# Fitting a minibinder to the helices of a MarR regulator

How does a small protein hold on to a helical surface that is partly oily and partly charged? Nonpolar patches offer a way to shed water, but little to steer a partner into place. Acidic and amide side chains offer direction, but they are already comfortable in solvent, and a binder has to replace the hydrogen bonds it takes away.

That is the problem posed by this site on a MarR family DNA-binding transcriptional regulator from Rhodobacterales. All structures and outcomes here come from computational prediction, and real binding may differ.

Target sequence: MPQTPEPFDLSSYIPYRLAVAAERTSAALARRYREEFGISVAEWRVLVHVSDAGAVSIRDIHQRVHLEKSKVSRAASRLEEAGYLIKEVNGQDRRLLALRLTDKGQDLMAQLLPIAQAFQTQLKQLLDSQLEAFDSALQVLMEDDL

Starting 76-residue minibinder: GRLSQKEVAHELLAASGDYLAKGMSPKDALDSAMRELIAATDNEETKLSVELTAEYLSKHFSEDALIRRFEAARNQ

Modelled complex:
Amino acid sequence: MPQTPEPFDLSSYIPYRLAVAAERTSAALARRYREEFGISVAEWRVLVHVSDAGAVSIRDIHQRVHLEKSKVSRAASRLEEAGYLIKEVNGQDRRLLALRLTDKGQDLMAQLLPIAQAFQTQLKQLLDSQLEAFDSALQVLMEDDL
Amino acid sequence: GRLSQKEVAHELLAASGDYLAKGMSPKDALDSAMRELIAATDNEETKLSVELTAEYLSKHFSEDALIRRFEAARNQ
């Protein structure tokens, strides 16, 4: 009997499923801090990386936050305008800018990070016995030279 | 029941201020406030939020920064 080619099935296509899962989990987290604090996803990612690093150049942030350069720059400017960040000139090269949290930004992070950490706990509970296998699968995809 | 994250942060800072006023160090005051709030609720999400907020404050704020915030929250 002749074999018919298997039709392409988007709903089982791994890259598509990963994109959907990432969008769903990101949106769920974003709803929690957007509703209470008015913080966008881009602003959240900038705040987390600046908070973690202590002081971070705008150039280095682009490599870490996985967002388009213009989105990172606009989010940083909005956060500075709101008083959460300041841009500091590098002492050796005044063309280089670093971002640092203000006291107001640290107060905001003291509220935002617990929301993210609680969400992580919720995701781990949801995955339950599948958590280790899921983490291993993610590691393969993130580290392989695809 | 459930407290919003803003309510958790406020209640934690205000209760810490009360313990600070009794002569505790800032970090001991924060720990005591955390335990008080956890004991005062049956809501597991609120307990977790209190714990995580206290942990962040303890790790990322100096004692002077904590004192300023405890006193500010207490005066509301």

Every swap is a change to the binder, and each trial is built on and compared with the best design so far.

## 1. Q5R

Summary for Q5R: a large predicted setback. In the binder's first helix, Q5 hydrogen-bonds through its backbone to the target's E36 and nestles against F37, Q111 and I115. With arginine, the model cannot place the binder reliably. A longer, charged side chain probably fits poorly in this partly nonpolar niche.

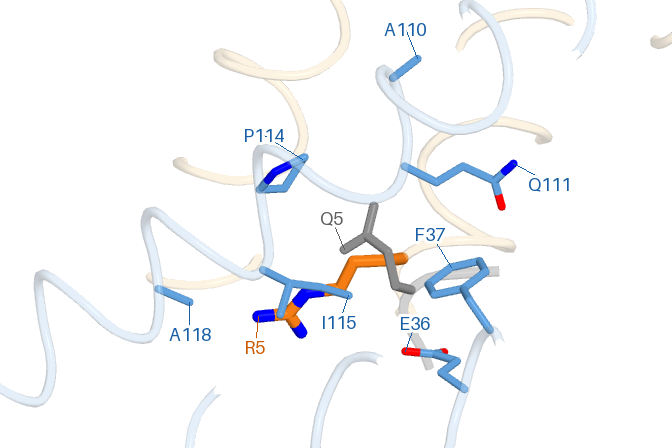
Q5R near target E36, F37, Q111 and I115, with the old side chain in gray, the new one in orange and target residues in blue. Here and below, any dashes link polar atoms that lie close in one sampled model; only those that persist from model to model count as bonds in the text.

## 2. S4G/R68K

With S4G/R68K, the modelled complex seems more loosely bound. The binder's S4, in the opening loop, hydrogen-bonds to target E36, while R68 in helix 4 only grazes target D103. The variant's position is uncertain. Glycine's lack of a hydroxyl is a plausible cause, but the swaps are not tested separately.

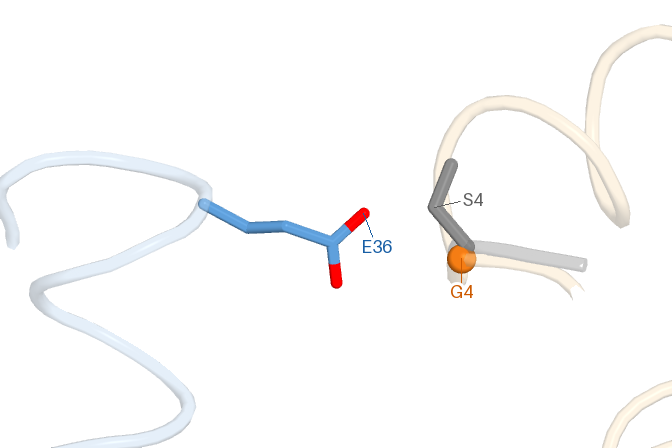
S4G beside target E36.

## 3. Y56Q/R69I

Y56Q/R69I on the target: probable severe impairment. Y56, in binder helix 3, covers the target's M109, A110 and L113, and R69 in helix 4 forms a salt bridge with target D107. No dependable binding mode emerges for the variant. It gives up both an aromatic surface and a positive charge, and either loss could matter.

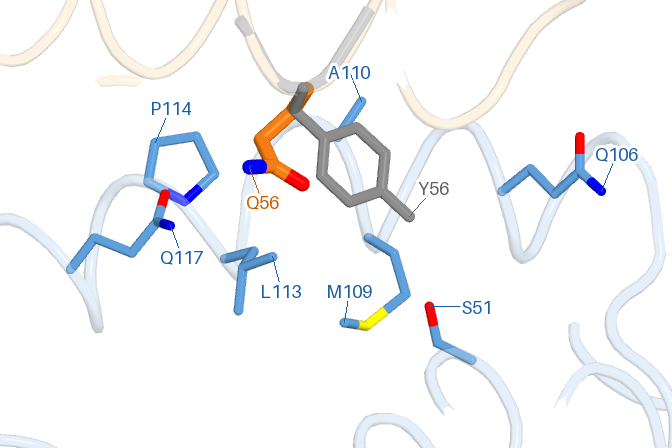
Y56Q, overlaid on the earlier design's pose, near target M109, A110 and L113.

## 4. S49L/F61Y

Once S49L/F61Y is in place, binding is expected to increase over the best design so far. S49 in helix 3 has no lasting contact, whereas leucine reaches the target's P114, a nonpolar ring that suits it.

In the loop after that helix, F61 rests against target Q106 and A110. Tyrosine keeps those contacts and adds hydrogen bonds to the backbone of Q106 and D107 and to the D107 side chain. The binder's H60 also gains a backbone hydrogen bond to Q106. Either swap could explain the gain, and both carry forward.

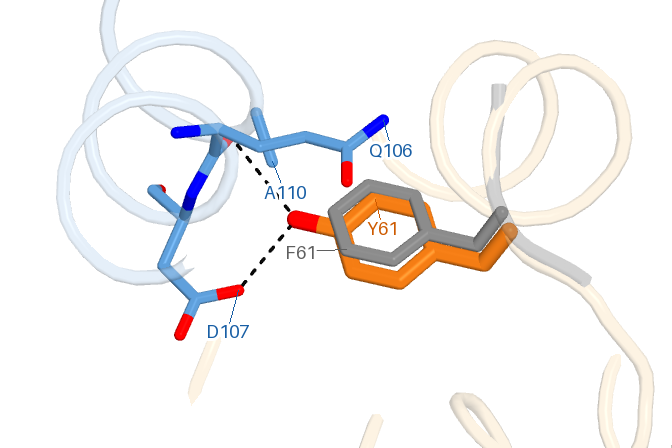
F61Y beside target Q106, D107 and A110.

## 5. Y56W/Y61W

Y56W/Y61W may render the binder far less potent at binding the target. The two tyrosines cover the target's surface from Q106 to L113, and with tryptophans the model finds no convincing arrangement. The larger rings may crowd that surface, though either one alone could be responsible.

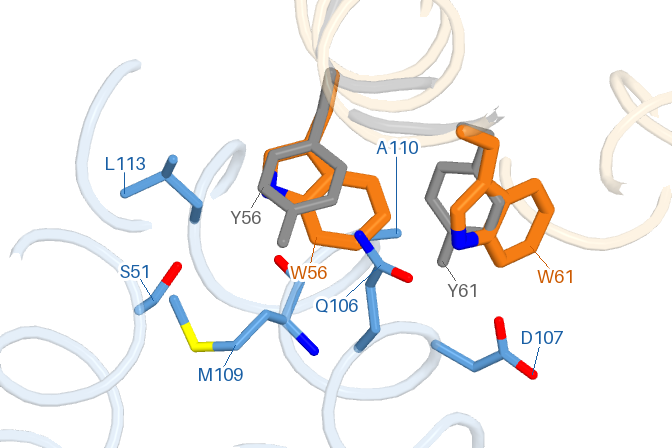
Y56W/Y61W, overlaid on the earlier design's pose, near target Q106, D107, M109, A110 and L113.

## 6. K6R/L57Y

For the binder carrying K6R/L57Y, predicted association is favored over the best design so far. In helix 1, arginine repeats what lysine does, hydrogen-bonding with the target's E36 and leaning against E36 and F37. In helix 3, L57 only brushes target A110, while tyrosine settles against it. That fuller contact might explain the gain, but it is not isolated here. Both swaps are kept.

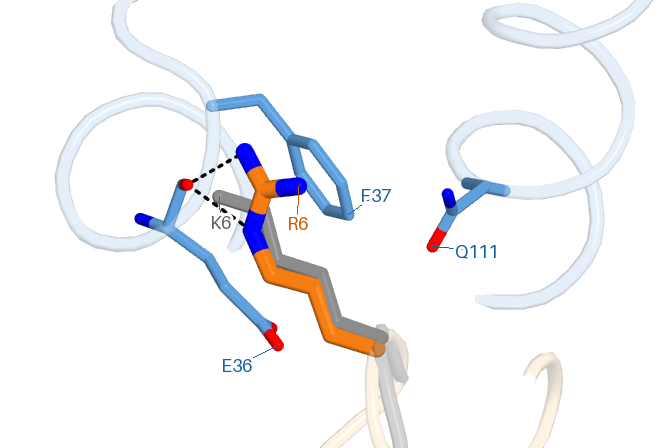
K6R beside target E36, F37 and Q111.

## 7. L49E/Y61W

Summary for L49E/Y61W: a major setback in the prediction. The binder loses the leucine on target P114 and the tyrosine bonded to Q106 and D107, and its placement becomes unreliable. A carboxylate is a poor partner for proline's ring. Tryptophan at 61 has now appeared in two badly ranked pairs, which makes it suspect without settling the blame.

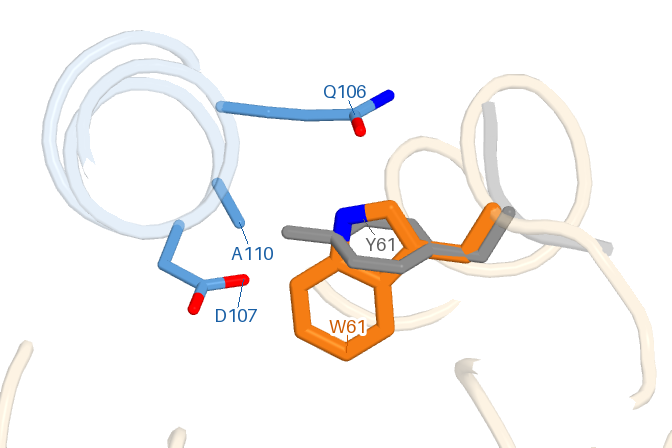
Y61W, overlaid on the earlier design's pose, near target Q106, D107 and A110.

## 8. R6K/Y61F

With R6K/Y61F, the modelled complex seems about as tightly bound. Lysine keeps arginine's contacts with target E36 and F37. Phenylalanine loses the tyrosine's hydrogen bonds and its contact with A110 but still meets Q106, while the binder's R69 gains packing against D107.

Unless these reversions offset each other, neither arginine nor the hydroxyl is essential, which points to L49 and Y57 as likelier sources of the earlier gains. The design keeps R6 and Y61.

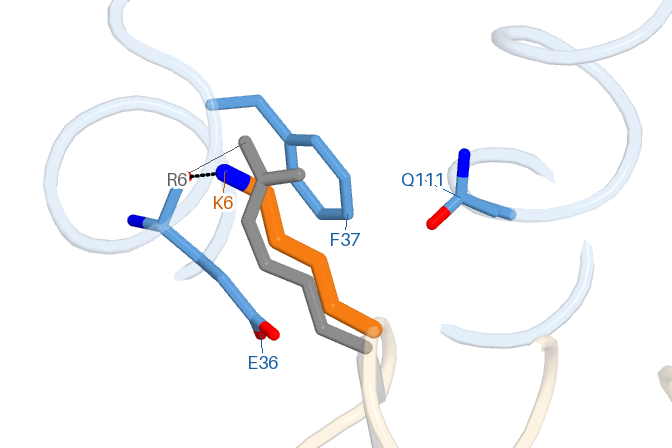
R6K beside target E36, F37 and Q111.

## 9. R6E

R6E on the target: probable impairment. Glutamate still touches the target's F37, but the hydrogen bonds with E36 disappear and two negative charges now sit close together. Repulsion is a reasonable explanation, and it fits the tolerance for both lysine and arginine here.

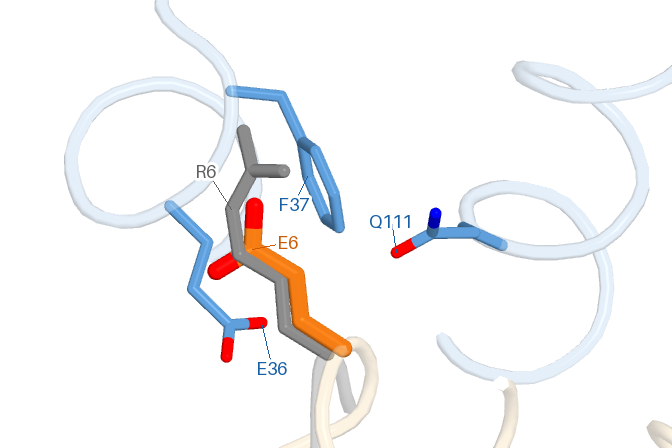
R6E beside target E36, F37 and Q111.

## 10. E45D/L49A

Once E45D/L49A is introduced, binding is expected to fall below that of the best design so far. In helix 3, E45 just skims the target's Q122 and L49 lies against P114. Neither shorter replacement holds a contact. Uncovering P114 looks like the greater loss, although the pair cannot confirm it.

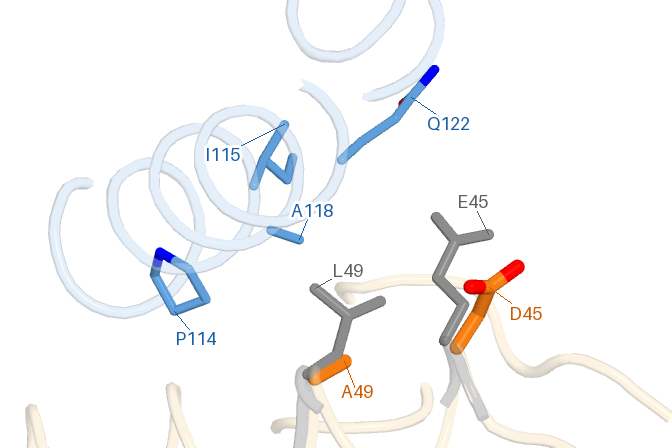
E45D/L49A near target P114, I115, A118 and Q122.

## 11. T53S

T53S may make the binder less potent against the target. T53, in helix 3, lightly touches target A110 and P114, and serine retains only the faint P114 contact. The chemical difference is one methyl group, which may help fill the space between the helices. Such slight contacts do not fully explain the drop.

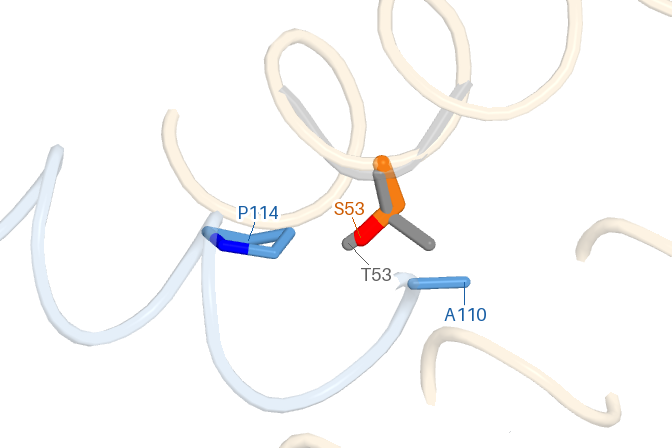
T53S beside target A110 and P114.

## 12. L52F

For the binder carrying L52F, the model favors association over the best design so far. In helix 3, phenylalanine meets the same target residues as leucine: P114, Q117 and A118. Nearby, the binder's L49 now also reaches I115, and T53 sits more firmly against P114.

Proline and alanine project little from the target helix, so a broad ring may cover them better and help its neighbors settle. This single swap carries forward.

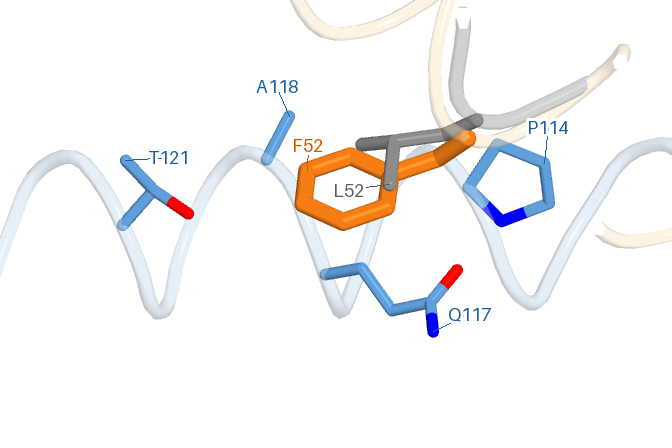
L52F against target P114, Q117 and A118.

## 13. E45Y/Y56I

Summary for E45Y/Y56I: a predicted setback. In the best design so far, E45 now forms a salt bridge with the target's R32. Tyrosine trades that for contact with A118 and Q122. Isoleucine at 56 keeps target A110 and L113 but exchanges M109 for P114, which the binder's Q5 also picks up.

Meanwhile, the binder's H60 and Y61 lose their hold on target Q106. The new packing apparently fails to repay these losses, with neither swap singled out.

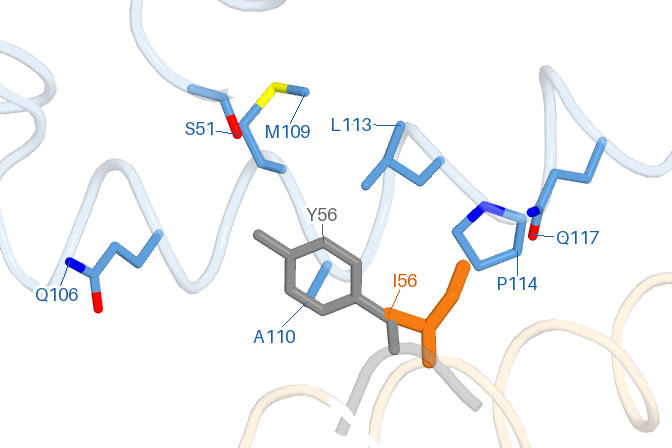
Y56I near target Q106, M109, A110, L113 and P114.

## 14. Y61D

With Y61D, the predicted complex seems much more loosely bound. The model no longer settles on a position for the binder. Aspartate removes the ring lying against target Q106 and A110 and would bring a negative charge near D107. Since phenylalanine is tolerated, the missing ring or the added charge probably matters more than the missing hydroxyl.

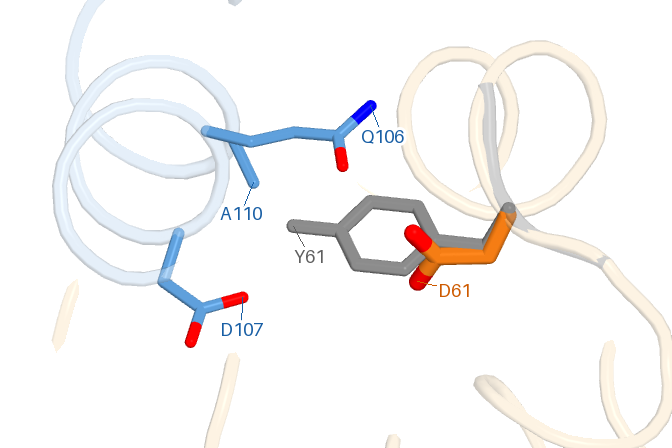
Y61D, overlaid on the earlier design's pose, near target Q106, D107 and A110.

## 15. L48K

L48K on the target: probable heavy impairment. L48, in helix 3, contacts the target's A118 and T121, and lysine keeps only T121. One lost contact seems little for so large a drop. The further cost may come from replacing a branched hydrocarbon with a flexible chain whose charged tip needs water.

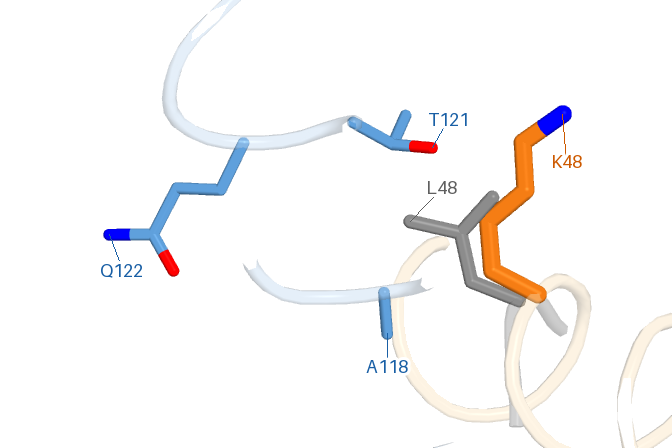
L48K near target A118, T121 and Q122.

## 16. T53H/H60S

Once T53H/H60S is made, binding is expected to drop far below that of the best design so far. The binder's T53 sits against target P114, and H60, at the end of helix 3, makes a backbone hydrogen bond to Q106. The variant cannot be placed with any certainty. Serine could in principle keep a backbone bond, so crowding by histidine at 53 is a tempting but untested explanation.

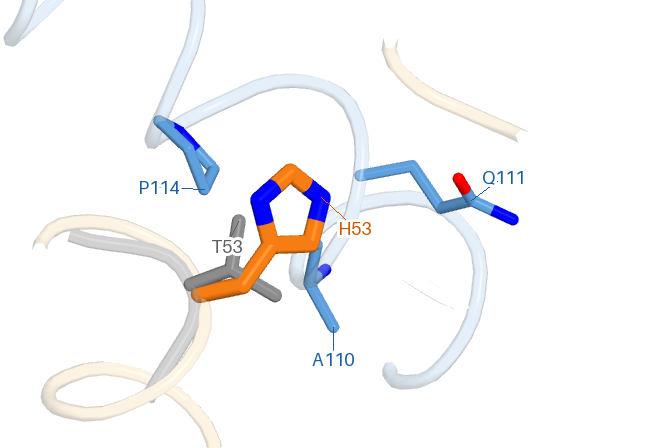
T53H, overlaid on the earlier design's pose, near target A110, Q111 and P114.

## The resulting design

The overall best is the design from trial 12, carrying K6R/S49L/L52F/L57Y/F61Y. It is predicted to bind far better than the start, with a confidently modelled interface.

Final sequence: GRLSQREVAHELLAASGDYLAKGMSPKDALDSAMRELIAATDNEETKLLVEFTAEYYSKHYSEDALIRRFEAARNQ

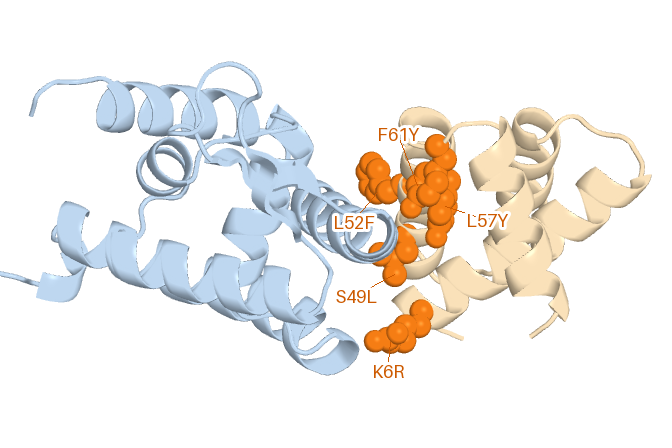
The final complex, with the target in pale blue, the binder in pale orange and side chains that differ from the start as orange spheres.

## What this target wants

The predictions favor a well-fitted, largely nonpolar face on binder helix 3, laid along the target from M109 to T121. That means leucine at 48 and 49, phenylalanine at 52, threonine rather than serine at 53, and tyrosine at 56 and 57. L52F is the only gain traced to a single swap. Just beyond the helix, position 61 suits a tyrosine or phenylalanine ring against target Q106.

Polar contacts frame that face. Around target E36, the predictions favor the binder's S4, a neutral Q5 and either lysine or arginine at 6. The favored design also pairs binder E45 with target R32 and binder R69 with target D107, though neither salt bridge is tested alone.

The clearest things to avoid are arginine at 5, lysine at 48, and acids at 6 or 61, where they face the target's own acids. Evidence from paired swaps also cautions against a small or acidic residue at 49, histidine at 53, replacing Y56, and tryptophan at 61.